The starting design is a 76-residue helical minibinder, modelled against a Roadblock/LAMTOR2 domain-containing protein from Desulfomonile tiedjei.

Target sequence: MADLVLTKQSLDRIDEILGNLLGRSGAHTVLLIDKAGQLISFQGSMDQEKVASLAALTAANYGATTAIARLFGEEEFTLLFHKGKVENIHFSNVGDEYLMITIFNNNTHLGLVRLEVRKGLEEIEAMFAENLRQWFNT

Starting binder: SEEERKEQIKALKLLIAMIQVYYRDRVKTEEELKEFNRNVERILKRAKKNFNLSEEIYEKYKKYMLKEGKKYLEAA

Every structure and outcome here is a computed prediction, not an experimental measurement.

Binder helix 1 supplies most of the interface, lying across target L11, Y98, F128 and L132 and reaching the acidic D34, E97 and E125. Helix 2 meets both ends of the target chain, around D3 and W135, while helix 3 passes the target loop containing D96 and E97. Each candidate makes one substitution in the template, meaning the best binder so far.

## Candidate 1: M18G

Binder M18, in helix 1, rests against target F128 and N131. With M18G, predicted binding goes down. The binder cannot be placed reliably, so its new contacts are unknown. Glycine removes a nonpolar side chain and tends to loosen helices, and either effect could contribute.

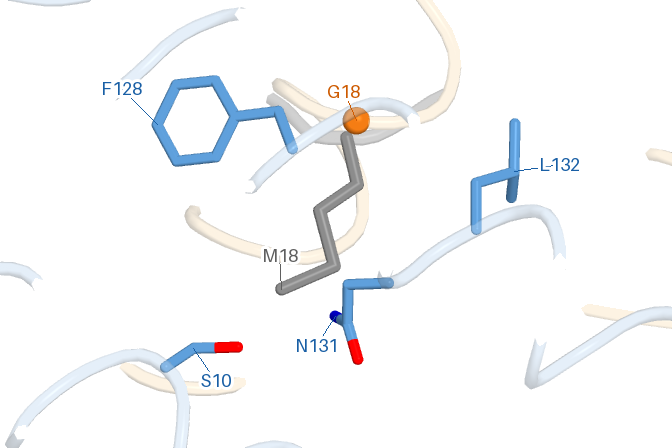
M18G, with the old side chain in gray, the new residue in orange, and target S10, F128, N131 and L132 in blue. The close-ups each come from a single predicted structure, whose polar contacts are dashed; the text goes by what most predictions agree on, which may be fewer bonds.

## Candidate 2: I16A

Binder I16, also in helix 1, leans on target E97. I16A is predicted to destabilize the complex. No trustworthy arrangement emerges, so we can only suppose that alanine is too small to replace that packing. The starting design remains the template.

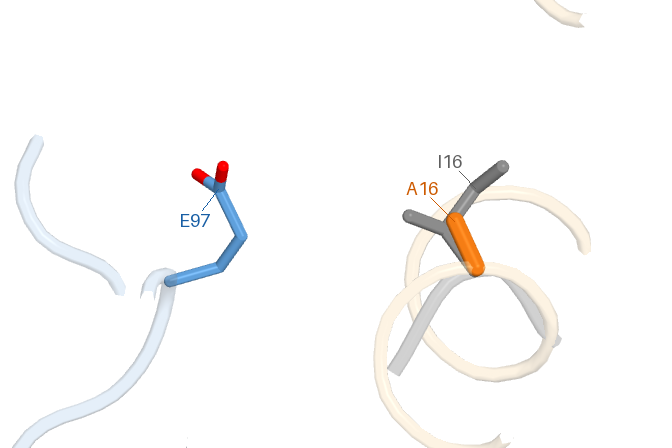
I16A beside target E97.

## Candidate 3: E68K

Binder E68, in helix 3, lies near target D96, another negatively charged residue. E68K leaves the design a far stronger predicted binder. The lysine lies against D96 and forms a salt bridge with it, while binder L14 loses contact with target S10. Turning repulsion into attraction probably explains the gain. E68K is carried forward into the template.

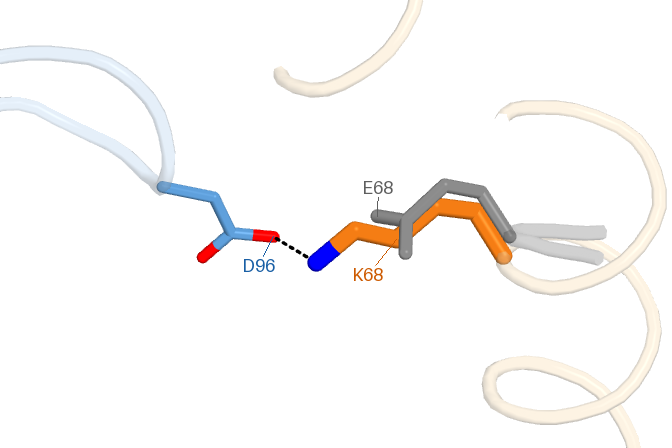
E68K beside target D96.

## Candidate 4: M18L

M18L puts a branched side chain where binder methionine touches target F128 and N131. According to the prediction, it makes the binder far worse at holding the target. Leucine touches target M127 and F128, and contacts shift along helix 1: some appear, but binder L14 stops packing against target Y98 and F128, and binder I16 leaves target E97. Together with the glycine result, this suggests that methionine's length and flexibility help seat the helix.

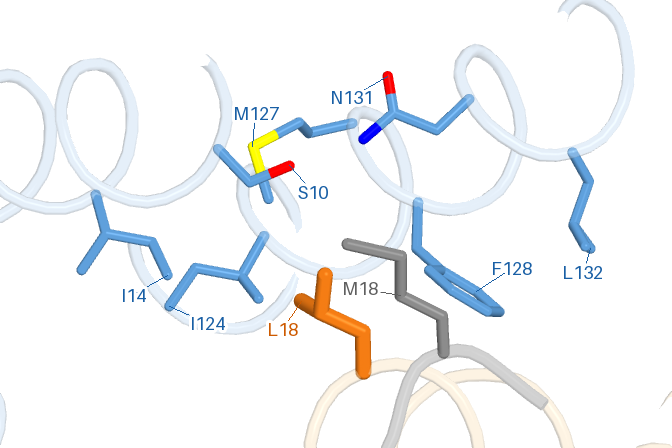
M18L among target M127, F128, N131 and L132.

## Candidate 5: Q20W

Binder Q20, in helix 1, lies against target E97 and hydrogen bonds to it. For Q20W, computed binding to the target is lower. Tryptophan keeps both kinds of contact and also reaches target D96, but binder K68 no longer packs there. The large ring may crowd the neighboring charge pair.

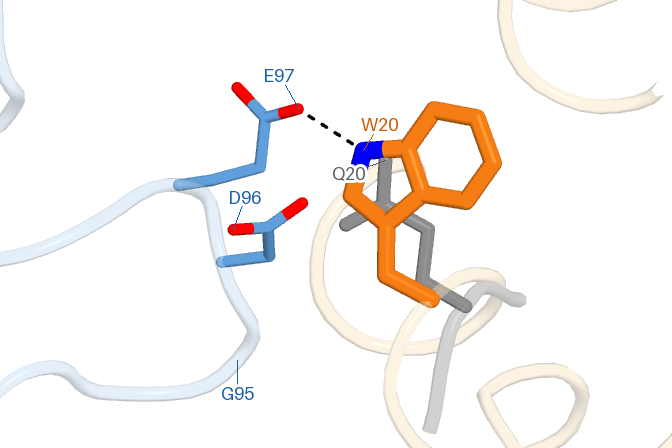
Q20W with target G95, D96 and E97.

## Candidate 6: Y64N

Binder Y64, in helix 3, offers target E97 both packing and a hydrogen bond. With Y64N, modelled binding drops. Asparagine makes no lasting contact with the target, probably because it is too short to span the gap, although it is capable of hydrogen bonding.

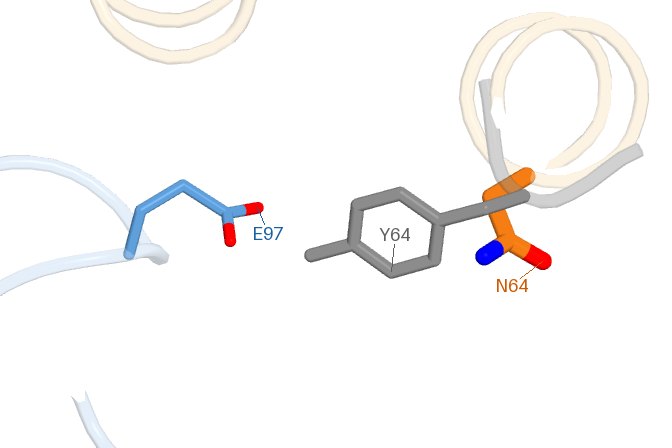
Y64N with target E97.

## Candidate 7: I16L

I16L moves the branch point of the binder side chain that leans on target E97. The predicted outcome is a less stable complex. Leucine does not hold the E97 contact. Binder L15 gains a contact with target D3, but binder A17 loses target F128, and helix 2 gives up some contact with target D3 and W135. Since alanine also falls short, isoleucine's particular shape seems to matter.

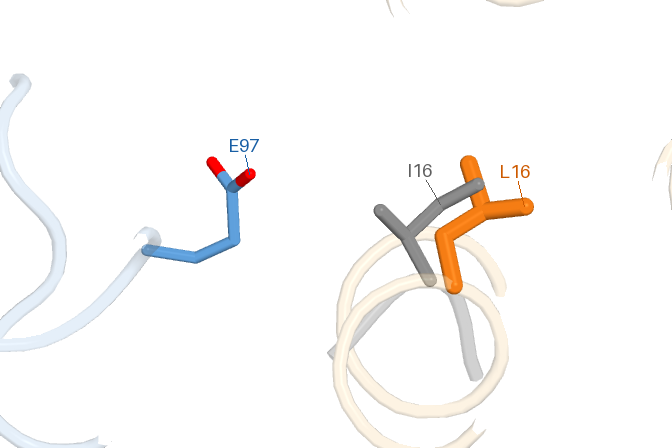
I16L near target E97.

## Candidate 8: R42K

Binder R42, in helix 2, rests on target F136. R42K leaves the design about as good a binder in the prediction. Lysine only grazes target W135, which suggests that the arginine's contact contributes little. The template keeps R42.

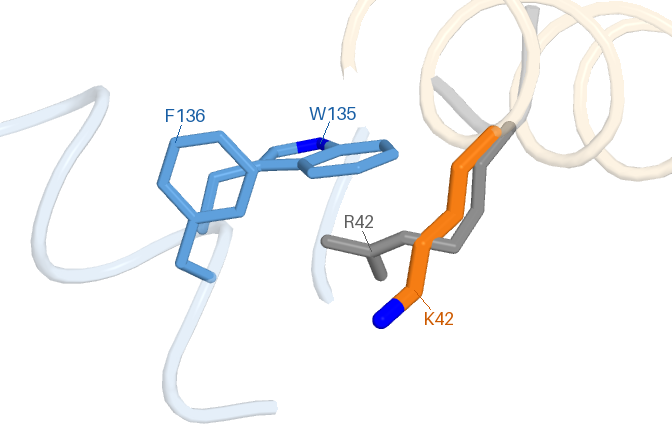
R42K near target W135 and F136.

## Candidate 9: R46K

Binder R46, in helix 2, forms a salt bridge with target D3, lies against W135, and hydrogen bonds to T138 and to the backbone of both W135 and T138. According to the prediction, R46K makes the binder worse at holding the target. Lysine keeps all of this except the salt bridge. Arginine's longer, broader end probably lets it engage both ends of the target chain at once.

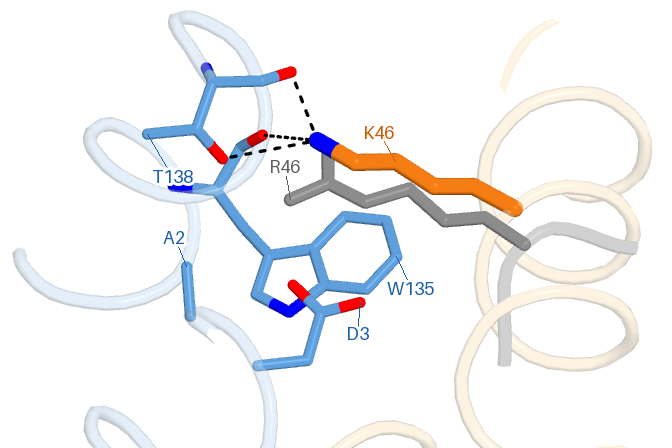
R46K with target A2, D3, W135 and T138.

## Candidate 10: N50Y

Binder N50, in helix 2, touches target D3 and hydrogen bonds to it. For N50Y, expected binding is lower. Tyrosine lies against target M1 and L4 instead, and binder F51 also loses D3, although binder Y22 gains target F136. The added nonpolar contact apparently cannot repay the looser hold on D3.

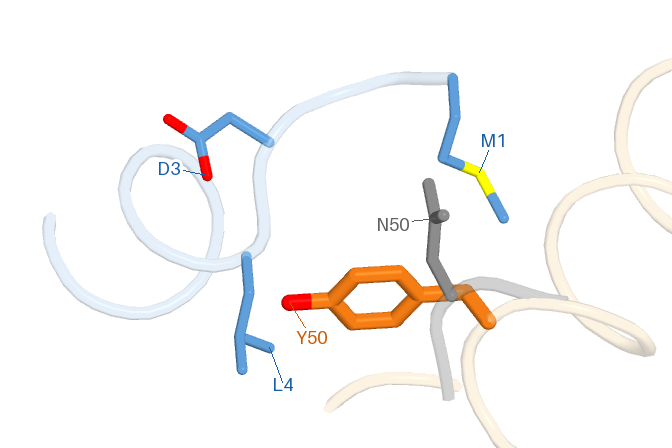
N50Y with target M1, D3 and L4.

## Candidate 11: L14M

Binder L14, in helix 1, sits among target T7, L11, Y98 and F128, and its backbone hydrogen bonds to Y98. With L14M, predicted binding goes up. Methionine keeps L11, F128 and the hydrogen bond but gains no new partner, so the contacts do not explain the improvement. A flexible chain may simply fit with less strain. L14M joins E68K in the template.

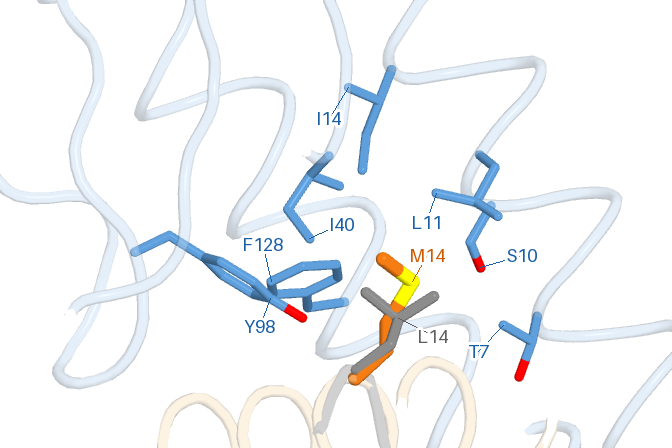
L14M among target T7, L11, Y98 and F128.

## Candidate 12: A11D

Binder A11, in helix 1, touches target T7. A11D leaves the modelled stability of the complex about unchanged. Aspartate still touches T7. Elsewhere, binder K10 and N39 gain packing, while binder R46 loses its hydrogen bond to the backbone of target W135. These shifts may offset one another, and the template keeps alanine.

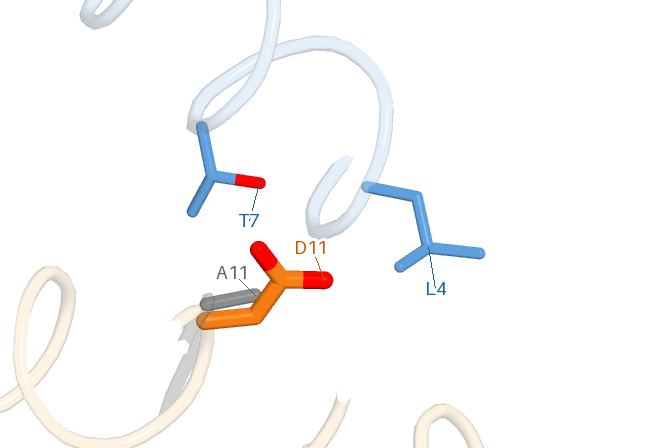
A11D near target L4 and T7.

## Candidate 13: F51L

Binder F51, in helix 2, covers target D3 and L4. F51L leaves the design a roughly equal predicted binder. Leucine reaches the same residues, so an aromatic ring seems unnecessary here. The substitution is not carried forward.

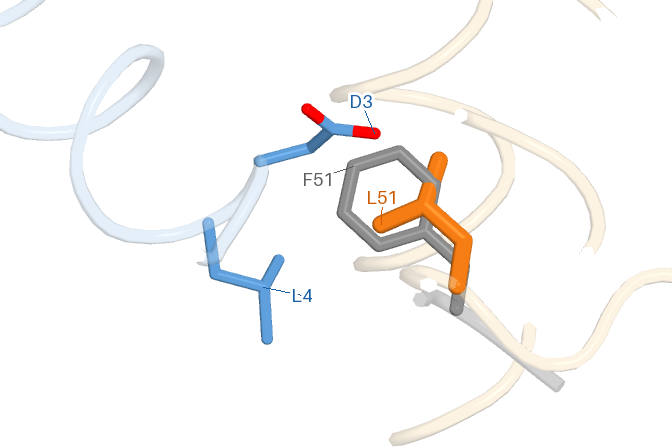
F51L beside target D3 and L4.

## Candidate 14: K10Q

Binder K10, in helix 1, lies along target L11 and I40. According to the prediction, K10Q makes the binder no better or worse to any clear degree. Glutamine only brushes those residues, along with target Q38 and Y98, suggesting that close packing here adds little. The template keeps lysine.

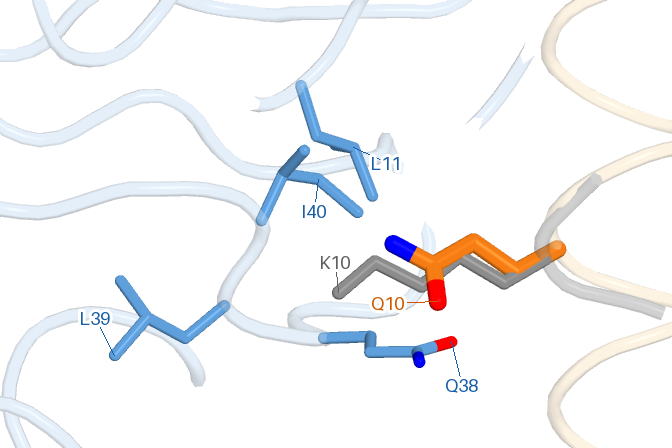
K10Q with target L11, Q38, L39 and I40.

## Candidate 15: E7M

Binder E7, early in helix 1, has no consistent partner on the target. For E7M, computed binding is about steady. Methionine reaches target L11, and binder N39 picks up target F136, but these contacts may be too peripheral to matter. The template is unchanged.

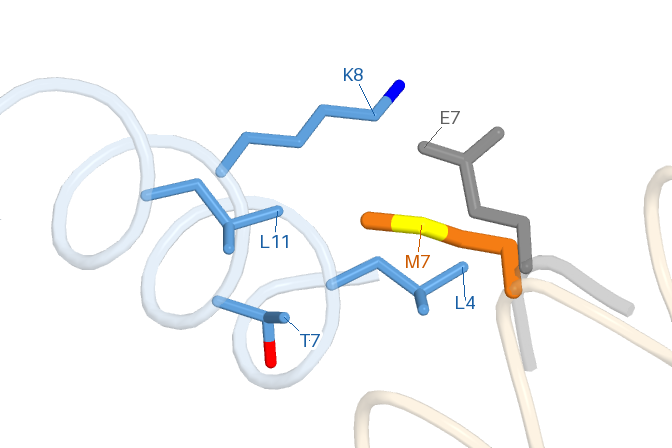
E7M near target L4, T7, K8 and L11.

## Candidate 16: L15Y

In the template, binder L15 in helix 1 makes only glancing contact with target L132 and W135. With L15Y, predicted binding goes down. Tyrosine presses against target D3 and W135 and hydrogen bonds to the D3 backbone, while binder A11 loses target T7 and binder K10 gains target Q38. The contacts give no clear cause, though the larger ring may nudge the helix aside.

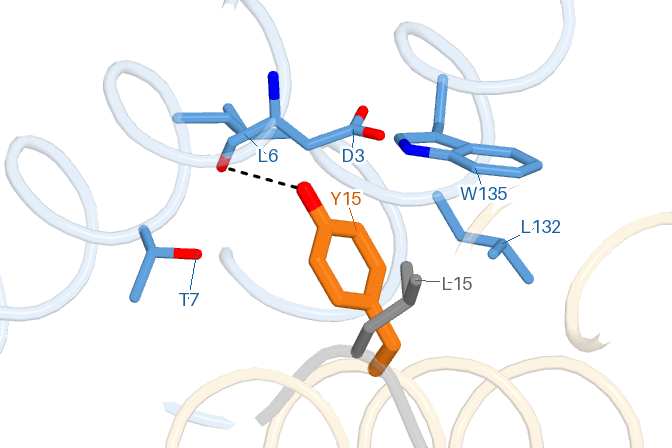
L15Y among target D3, T7, L132 and W135.

## Candidate 17: I16M

I16M puts an unbranched chain where binder isoleucine meets target E97. The substitution is expected to destabilize the complex. Methionine finds no stable contact with the target, although binder N39 gains target F136. Alanine, leucine and methionine all fare worse here, which points to a need for isoleucine's bulk close to the backbone.

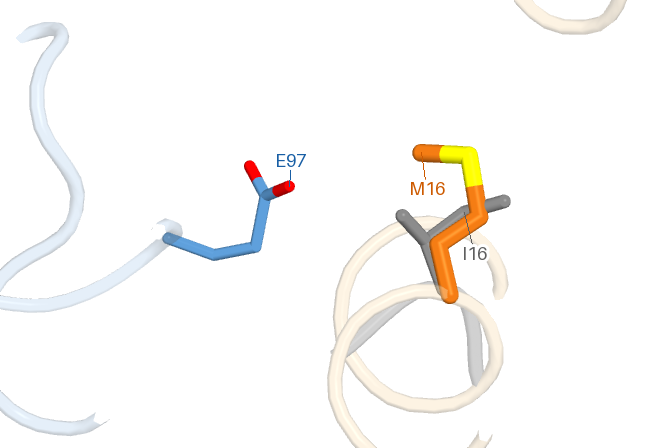
I16M near target E97.

## Candidate 18: Q20W

Q20W is now made in the template carrying M14, where binder Q20 still touches and hydrogen bonds to target E97. It leaves the design a weaker predicted binder. Tryptophan again contacts D96 and E97 and keeps the hydrogen bond. This time binder K68 retains its packing, so disturbing K68 cannot account for both results. Even new packing of binder R42 on target F136, and the separation of binder R26 from the like-charged target R133, do not rescue it. The contacts leave the loss unexplained, though a bulky ring may suit this acidic loop poorly.

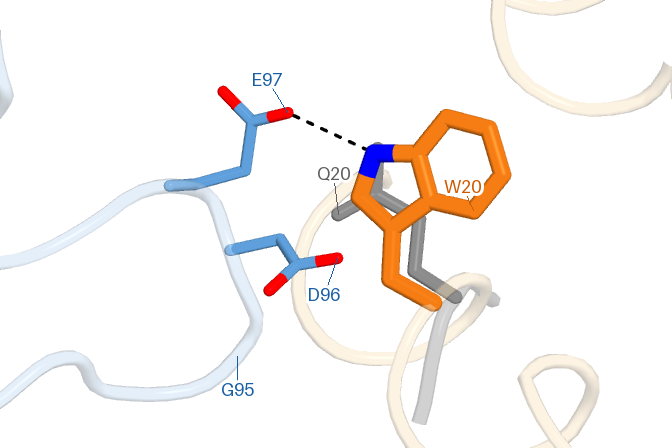
Q20W beside target G95, D96 and E97.

## Candidate 19: M14S

Binder M14 nestles against target L11 and F128, with a backbone hydrogen bond to Y98. For M14S, predicted binding is far lower. Serine makes only faint contact with target T7 and Y98, and binder K10 loses target L11. A small polar residue probably leaves empty the hydrophobic space that leucine or methionine can fill. The template keeps M14.

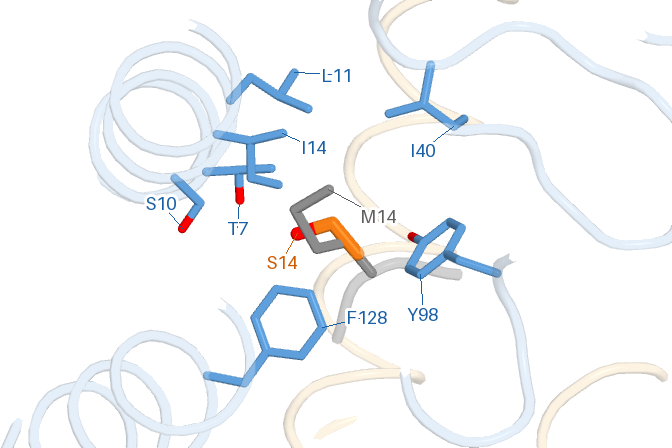
M14S among target T7, L11, Y98 and F128.

## The resulting design

The best design overall is candidate 11, which carries L14M and E68K. It is predicted to bind far better than the starting design, and its interface is modelled with confidence.

Final binder: SEEERKEQIKALKMLIAMIQVYYRDRVKTEEELKEFNRNVERILKRAKKNFNLSEEIYEKYKKYMLKKGKKYLEAA

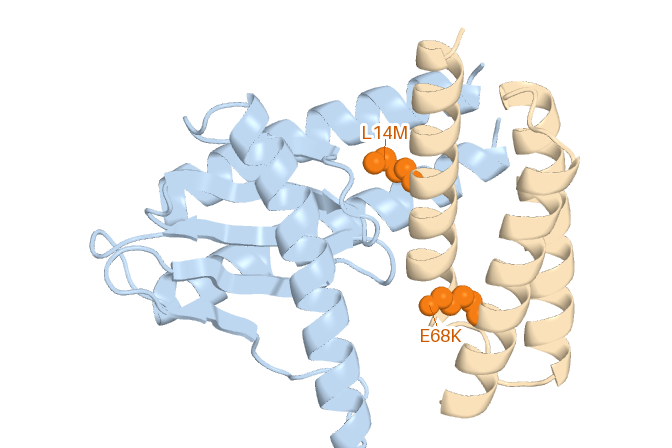
The whole final complex, with the target in pale blue, the binder in pale orange, and the L14M and E68K side chains as orange spheres.

## What this target wants from a binder

The predictions favor long, flexible, nonpolar side chains on helix 1 where it crosses target F128. Methionine does best of those tried at binder positions 14 and 18. Leucine is workable at 14 but very costly at 18.

At the target's acidic D96 and E97 loop, they favor a positive charge at binder position 68, the source of the largest gain, supported by isoleucine at 16, glutamine at 20 and tyrosine at 64. At target D3, they favor arginine at binder position 46 for a salt bridge and asparagine at 50 for a hydrogen bond. Binder positions 7, 10, 11, 42 and 51 each tolerate the one alternative tried.

The predictions argue against an acidic residue facing target D96, against small side chains at binder positions 14, 16, 18 and 64, and against large aromatic rings at 15, 20 and 50, even when those rings add contacts. Conservative substitutions also call for care, since M18L, I16L and R46K all preserve the chemical class and still lower predicted binding.